# Nanobody variants against an actinomycete N-acetyltransferase

The target is an N-acetyltransferase from Actinomycetes: MNVQKNDDRGSYDAVVDGQVVGMIVYHRPRGDHRITLTHTIVDPAYRGRGIAARLVRHALDDIREQHLTVTNYCTFVADYIADHPEYRQLIDHRFPGHATVPDRPPREHPDDDARAVPDRG

The starting nanobody, numbered sequentially along its chain: QLQLVESGGGLVQAGGSMRLSCAASGTESFFGEGWHRQAPGKQRELVAKINFGSTMHIDSVKGRFTISRDNTKNTVYLQMNSLKVEDTAVYYCAAIVRNSPIEIYWGQGTQVTVSS

Here is the predicted structure of the unmutated complex.
């Protein structure tokens, strides 16, 4: 698995066998030192491989190297930071985001179930 | 290729209400959907998202805006109440489609203008 940043789409992509199987979707206004994480998705067929944790680690490390702060709307990212406190100082003090979903469904796999939405059909 | 079509925008007085719709042109399954907006001279920002019936709204719209979904019509809505001039923006829907590979799609946008 390899993690690649796609600046045209605004995502960090987890790639397995040439296919994007997971992503963190982001917005980063030009000239702003704050990046907003909006969605963290892993294809259910690729669960159980630690893809979400590796994807989040790569993204947070890249953000830290760029000297950016984070506005986070992803519950998996919030859980990851809670378990890895070295990333807490990346969270923007003015605009930290909403890391907790108002209705809390059970969490089965903190690593793999990273806010991937099961099928809707 | 999937298309997302926003509708329902237009001109409204401050304090008014408006509902935006985003219909998908197919029977695609989604991992999640969201509404974003871009005000003049500003960058696009998340407004609300919906995953598995769980919703999240940014603080500036909480209590005024409600995201919802009609699974039978494959349509996501944004109900906007108590509109303010600062809500003026182009509103875009986004969907993360259950494809292999995973893809995110954006609509073309619908203008919402709130007049005082």
């Amino acid at each position: 698995m390899n993690v690649q940043k796609n600046d045209d789409r605004g995502s960090y992509d987890a790639v397995v066998d040439g296919q994007v199987v997971g992503m963190i979707v982001y917005h980063r206004p030009r000239g702003d030192h704050r990046i907003t994480l909006t969605h963290t998705i892993v294809d259910p067929a690729y669960r159980g491989r630690g893809i979400a944790a590796r994807l989040v680690r790569h993204a947070l490390d890249d953000i830290r190297e760029q000297h950016l702060t984070v506005t986070n709307y992803c519950t998996f990212v919030a859980d990851y930071i809670a378990d890895h406190p070295e990333y807490r100082q990346l969270i923007d003090h003015r605009f930290p985001g909403h890391a907790t979903v108002p209705d809390r469904p059970p969490r089965e796999h903190p690593d793999d179930d990273a806010r991937a939405v099961p099928d809707r059909g | 290729q999937l298309q997302l079509v926003e509708s329902g925008g237009g001109l409204v007085q401050a304090g008014g209400s408006m509902r935006l719709s985003c219909a998908a042109s197919g029977t695609e399954s989604f991992f999640g959907e969201g509404w974003h907006r871009q005000a003049p001279g500003k960058q696009r920002e998340l407004v609300a998202k919906i995953n598995f019936g769980s919703t999240m709204h940014i603080d500036s719209v909480k209590g005024r805006f409600t995201i919802s979904r009609d699974n039978t019509k494959n349509t996501v809505y944004l109900q906007m109440n108590s509109l303010k001039v600062e809500d003026t923006a182009v509103y875009y829907c986004a969907a993360i489609v259950r494809n292999s590979p995973i893809e995110i799609y954006w609509g073309q946008g619908t203008q919402v203008t709130v007049s005082s």

All structures and binding outcomes described here come from computation, not from measurement.

## Ile104→Thr

In the starting design, our first incumbent, Ile104 of CDR3 rests against the target's Arg9 and Val25. With threonine there, the candidate is predicted to bind more weakly, and it cannot be placed on the target with confidence. Threonine keeps isoleucine's branched shape but is shorter and more polar, so it probably covers this patch less well.

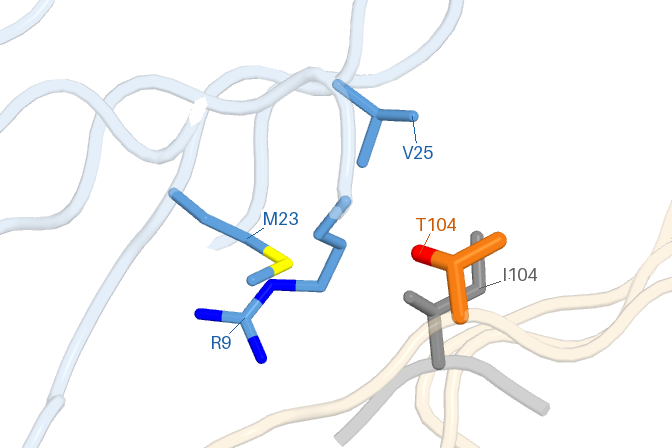
Ile104→Thr, with the old side chain in gray, the new one in orange, and target residues Arg9, Met23 and Val25 in blue. Each close-up shows one of several predicted models, with close polar atoms joined by dashes; the text counts only contacts that most of the models share.

## Ser100→Asp

Ser100, also in CDR3, hydrogen-bonds to the target's Gln19. Aspartate leaves predicted affinity essentially unchanged, and the incumbent stays. The pose shifts: Asp100 lies near the target's Asp43, another negative charge, while the binder's Arg98 gains contact with that same residue. The cost and the gain may roughly cancel.

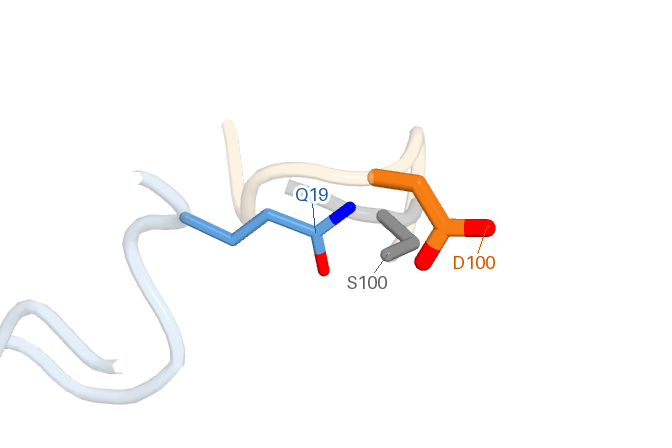
Ser100→Asp, shown with the target's Gln19.

## Ile58→Asp/Ile102→Asp

Ile58 in CDR2 touches the target's Tyr73. Ile102 in CDR3 makes a backbone-to-backbone hydrogen bond with target Val20 and nestles among Val21, Met23, Ile41 and Asp43. Turning both into aspartate gives a poorer predicted binder, with no reliable pose. Burying charge against largely nonpolar surfaces is a likely cause, though either change could be responsible.

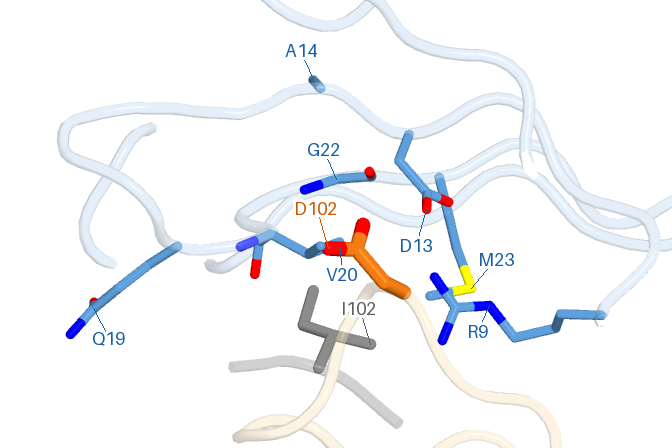
Ile102→Asp laid onto the incumbent's pose, near target residues including Val20, Gly22 and Met23.

## Phe31→Val/Ile102→Asp

This candidate pairs the same CDR3 aspartate with valine in place of CDR1's Phe31, whose ring contacts the target's Ile41, Pro44 and Val117. Predicted affinity decreases sharply, and the binding geometry is uncertain. Valine probably cannot reach as far as the ring does, so the pair may weaken separate hydrophobic anchors at once.

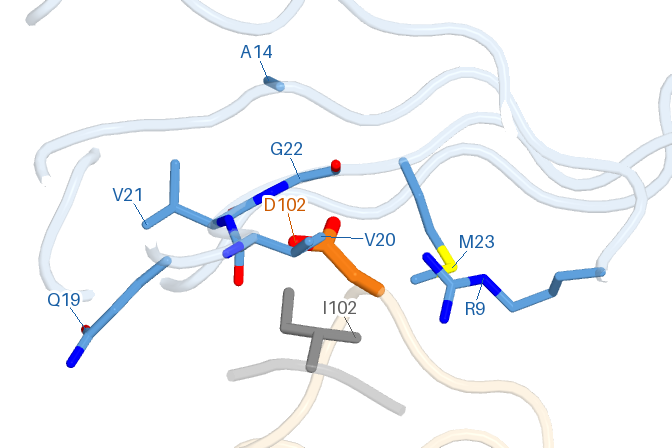
Ile102→Asp overlaid on the incumbent's pose, with the target's Gln19 through Met23.

## Lys49→Asn/Arg98→His

Lys49 in CDR2 hydrogen-bonds to the target backbone at Thr38 and Tyr73, whereas Arg98 in CDR3 has no lasting contact. Asparagine and histidine in their places are expected to reduce affinity. No dependable complex emerges. Asparagine may be too short to reach lysine's partners, although the histidine's effect cannot be separated out.

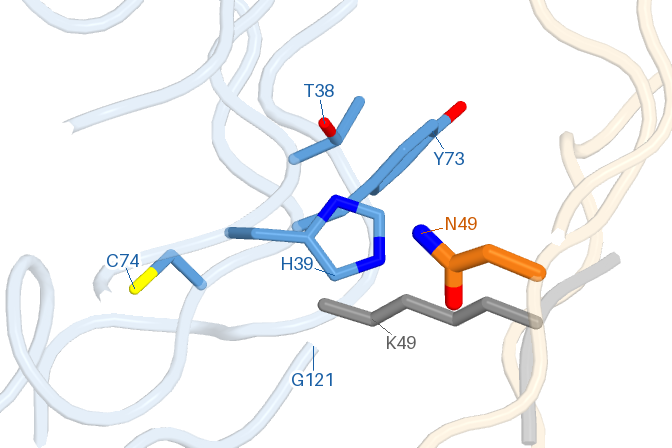
Lys49→Asn near the target's Thr38, His39, Tyr73 and Cys74.

## Phe31→Val/Gly32→Tyr

Here CDR1 gives up the ring that meets the target's Ile41, Pro44 and Val117, and acquires one next door at Gly32, which only grazes Val117. The candidate is a much poorer predicted binder and has no convincing pose. A neighboring aromatic apparently cannot stand in for Phe31, and replacing glycine may also distort the loop.

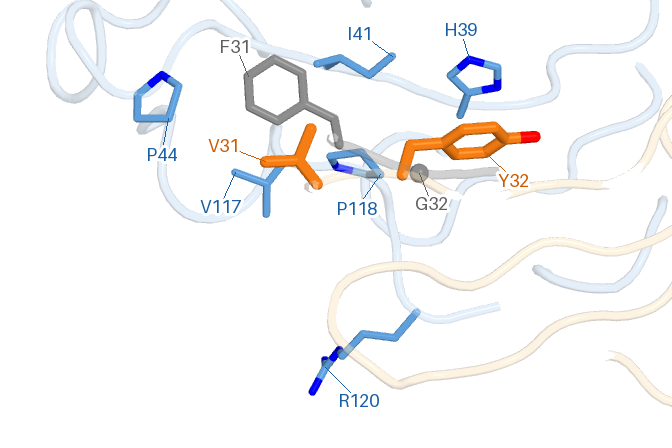
Phe31→Val/Gly32→Tyr, with target residues including Ile41, Pro44 and Val117.

## Pro101→Ala/Ile102→Asp

Pro101 in CDR3 leans on the target's Val20, the residue whose backbone pairs with the binder's Ile102. With alanine and aspartate at these positions, the nanobody is predicted to bind worse, and its placement is unresolved. Every candidate carrying Asp102 has now lost ground, which suggests that a charge near target Asp43 is unwelcome, though none tests it alone.

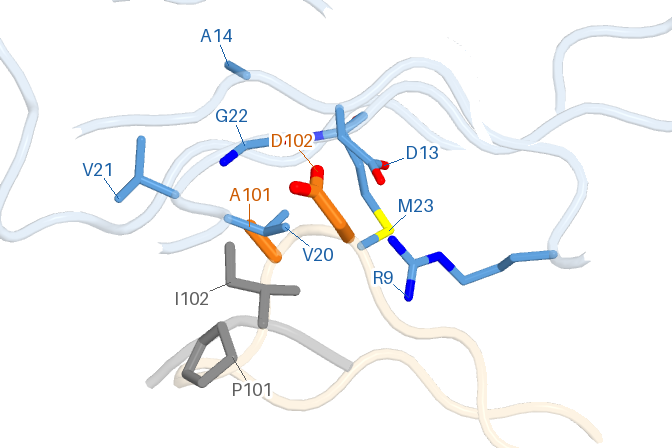
Pro101→Ala/Ile102→Asp superimposed on the incumbent's pose, beside the target's Val20 through Met23.

## Lys49→Asp

This change reverses the charge of the CDR2 lysine that bonds to the backbone of target Thr38 and Tyr73. Predicted affinity decreases, with no trustworthy pose to inspect. Lysine is a long hydrogen-bond donor suited to backbone carbonyls. Aspartate normally cannot donate and, like the earlier asparagine, probably lacks the reach.

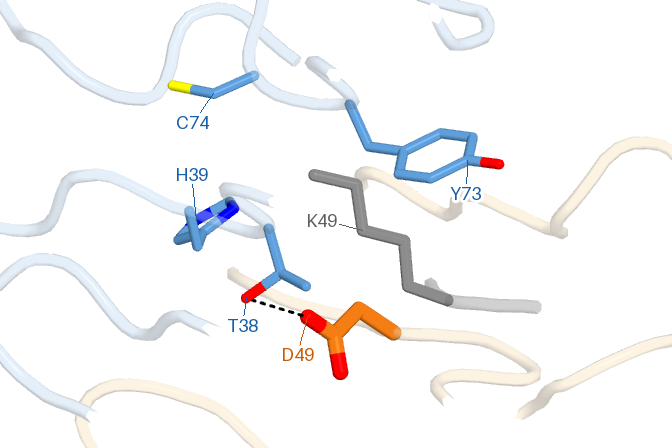
Lys49→Asp among the target's Thr38, His39, Tyr73 and Cys74.

## Ile50→Gln/Ile102→Tyr

Ile50 in CDR2, which has no stable target contact, becomes glutamine, while Ile102, seated by the target's Val21, Met23 and Ile41, becomes tyrosine. This candidate is predicted to bind more weakly, and how it would dock is unclear. Tyrosine may be too bulky for the site, or glutamine may unsettle the nanobody's own structure.

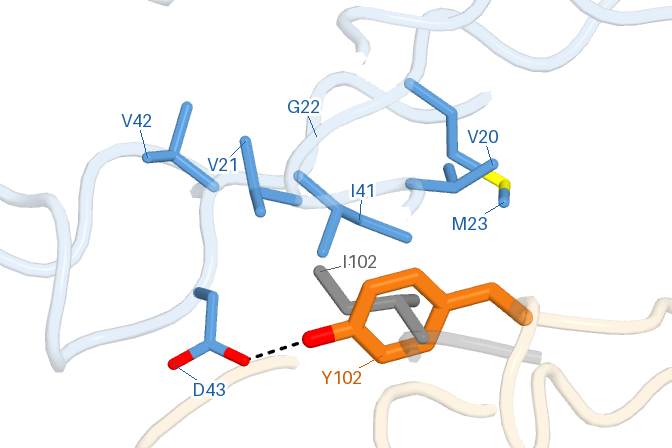
Ile102→Tyr with the target's Val20 through Met23 and Ile41 through Asp43.

## Gly32→Phe

Gly32 in CDR1 makes only glancing contact with the target's Val117. Phenylalanine here is expected to reduce affinity, so the starting design remains the incumbent. Without a well-defined pose the cause is uncertain, but both aromatics tried here are consistent with a position that needs glycine's small size or backbone freedom.

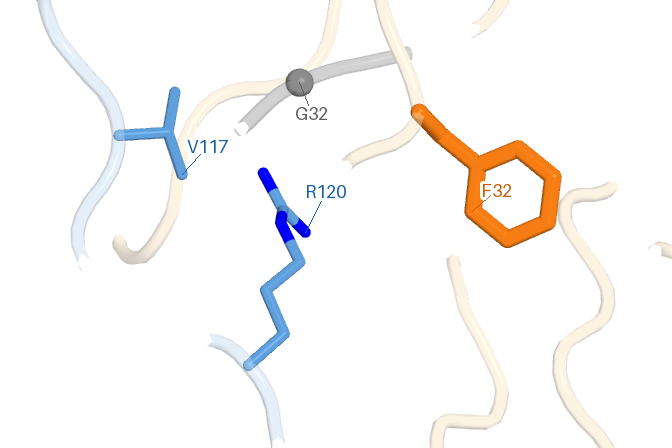
Gly32→Phe laid onto the incumbent's pose, near the target's Val117 and Arg120.

## Ser54→Gly/Ser100→Asn

Ser54 in CDR2 brushes the target's Val101, and Ser100 in CDR3 hydrogen-bonds to target Gln19. With glycine and asparagine in their places, predicted affinity increases, and this candidate becomes the incumbent.

Gly54 still only skims Val101, and Asn100 has no steady partner. Elsewhere, the binder's His36 gains a hydrogen bond to target His39, and its Lys49 a salt bridge to target Asp103. The benefit may be indirect, with altered loops letting the interface settle differently, and neither change can be credited alone.

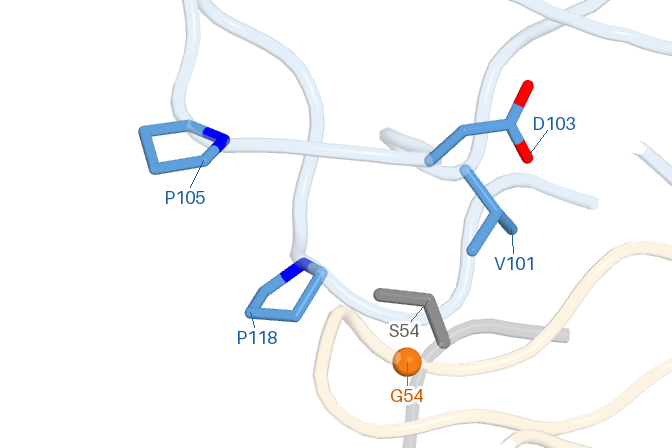
Ser54→Gly with the target's Val101, Asp103, Pro105 and Pro118.

## Ser29→Thr/Arg98→Lys

Neither Ser29 in CDR1 nor Arg98 in CDR3 holds a steady target contact in the incumbent. After these conservative changes, the nanobody is predicted to bind more tightly, and both are carried forward.

Lys98 lies against the target's Asp43 and forms a salt bridge with it. Thr29 remains without a partner, while the binder's Phe31 picks up target Pro105. The new charge pair is the most plausible explanation, though threonine could contribute by adjusting CDR1.

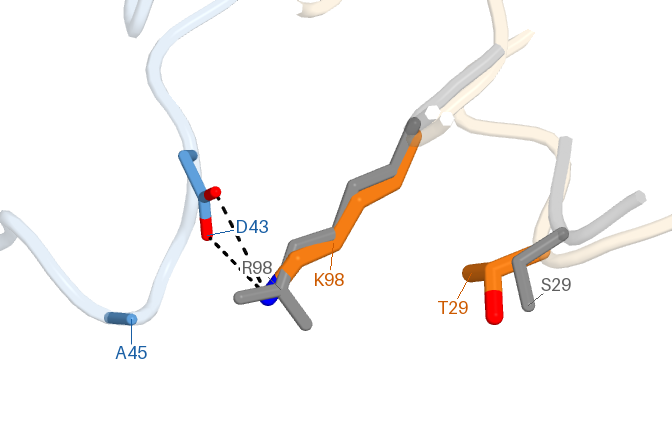
Ser29→Thr/Arg98→Lys, shown with the target's Asp43 and Ala45.

## Phe52→Gln/Ile104→Glu

Phe52 in CDR2 now rests on the target's Pro105 and Pro106, and Ile104 still meets target Arg9 and Val25. Glutamine and glutamate make this a far poorer predicted binder, with no credible pose. Glutamate could in principle pair with Arg9, but any such attraction seems outweighed by the loss of hydrophobic side chains.

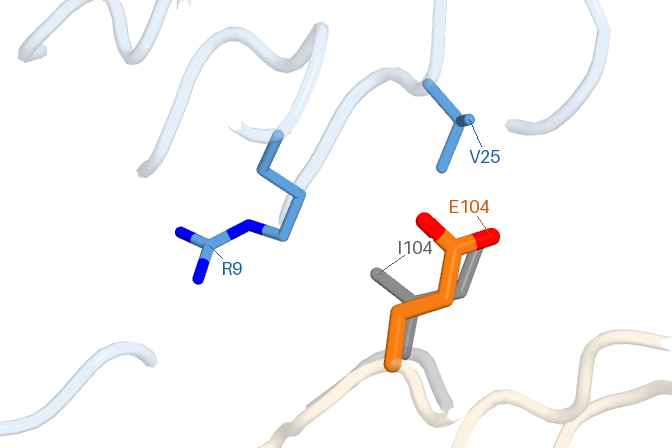
Ile104→Glu beside the target's Arg9 and Val25.

## Phe52→Asp

This time Phe52 changes alone, exchanging the ring against target Pro105 and Pro106 for a small acid. The candidate is predicted to bind worse.

Asp52 finds no lasting contact. The binder's Asn51 moves its hydrogen bond from the target backbone at Pro102 to that at Asp119, Phe31 loses target Pro105, and Lys98 loses its salt bridge to target Asp43. Aromatic rings stack well on prolines, and this one may steady the wider interface.

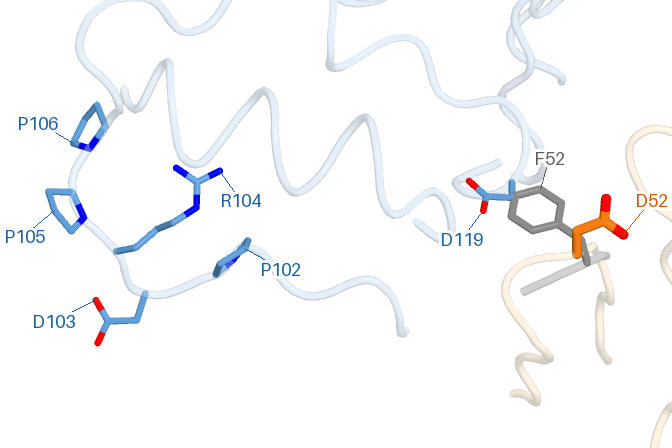
Phe52→Asp with the target's Pro102 through Pro106 and Asp119.

## Pro101→Lys/Ile104→Asn

Both changes fall in CDR3, where Pro101 contacts the target's Val20 and Ile104 its Arg9 and Val25. Together they are expected to reduce affinity greatly.

Lys101 hardly reaches Val20. Asn104 contacts target Arg9 and Met23, with a backbone hydrogen bond to the former, and the binder's Ile96 gains target Val25. However, the binder's His36 loses its hydrogen bond and packing with target His27, and Phe31 loses target Pro105. A polar residue at 104 is again a suspect, though the lysine may share the blame.

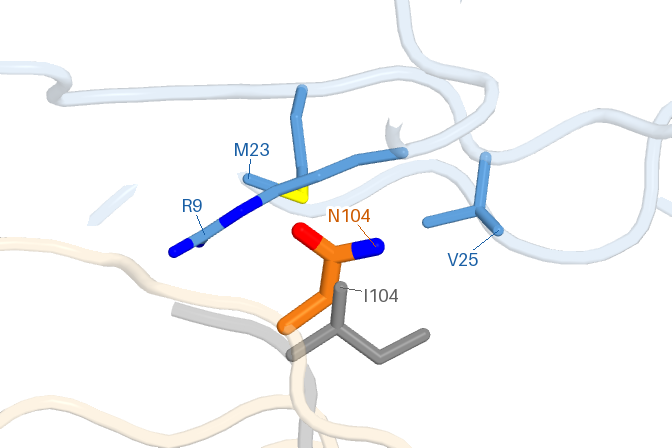
Ile104→Asn with the target's Arg9, Met23 and Val25.

## Pro101→Gly

The rigid CDR3 proline that sits against the target's Val20 becomes flexible glycine. The result is a better predicted binder, which takes over as the incumbent.

Gly101 makes scant contact with Val20 and the binder's Ile96 loses target Ile41, but Ile102 gains target Gly22. These contacts alone do not explain the improvement. A freer backbone may let Ile102 fit more closely against the target strand.

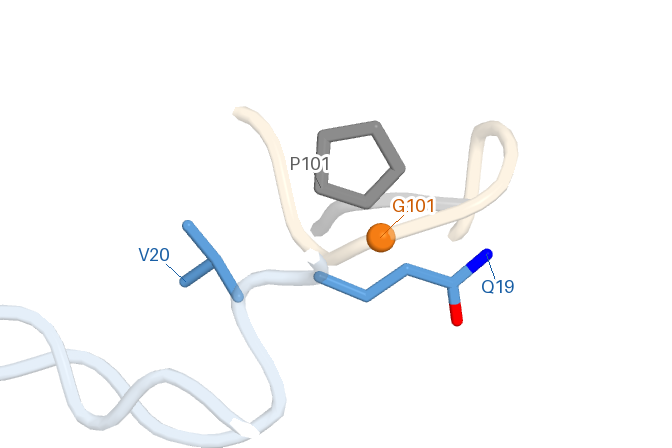
Pro101→Gly next to the target's Gln19 and Val20.

## Ser29→Thr/Ser54→Gly/Arg98→Lys/Ser100→Asn/Pro101→Gly

The best design in the series carries these five changes. It has a confidently modelled interface and is predicted to bind far more tightly than the starting nanobody.

Its sequence is: QLQLVESGGGLVQAGGSMRLSCAASGTETFFGEGWHRQAPGKQRELVAKINFGGTMHIDSVKGRFTISRDNTKNTVYLQMNSLKVEDTAVYYCAAIVKNNGIEIYWGQGTQVTVSS

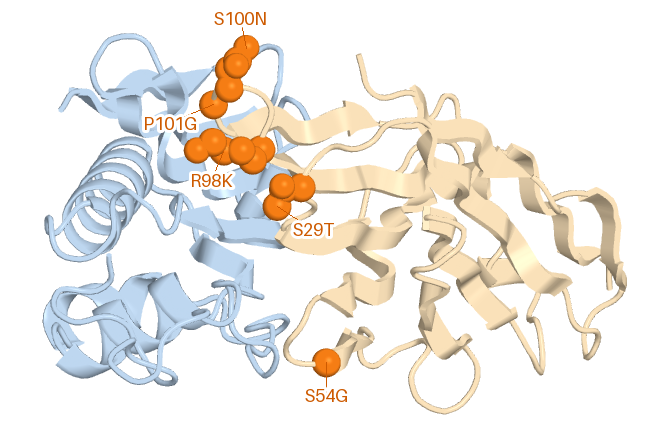
The final complex, with the target in pale blue, the nanobody in pale orange, and side chains that differ from the start as orange spheres.

## What this target wants from a binder

The predictions favor hydrophobic side chains at the binder's main anchors. Ile102 bonds to the backbone of target Val20 and lies against the strands bearing Met23 and Ile41, while Ile104 covers target Arg9, Met23 and Val25. Aromatic rings suit the prolines: Phe31 meets target Ile41, Pro44 and Pro105, and Phe52 meets target Pro106.

Long, positive side chains complement these anchors. Lys49 reaches the target backbone at Thr38 and Tyr73 and pairs with Asp103, and Lys98 pairs with target Asp43, though its benefit is not isolated. The framework's His36, never varied, adds hydrogen bonds to target His27 and His39. Glycine is favored at binder position 101, as is the combination of Gly54 and Asn100.

The predictions argue against polar or acidic replacements for the hydrophobic anchors, shorter side chains at binder position 49, and aromatic bulk at 32. Valine at 31 and tyrosine or aspartate at 102 also look best avoided, although each appears only alongside another change.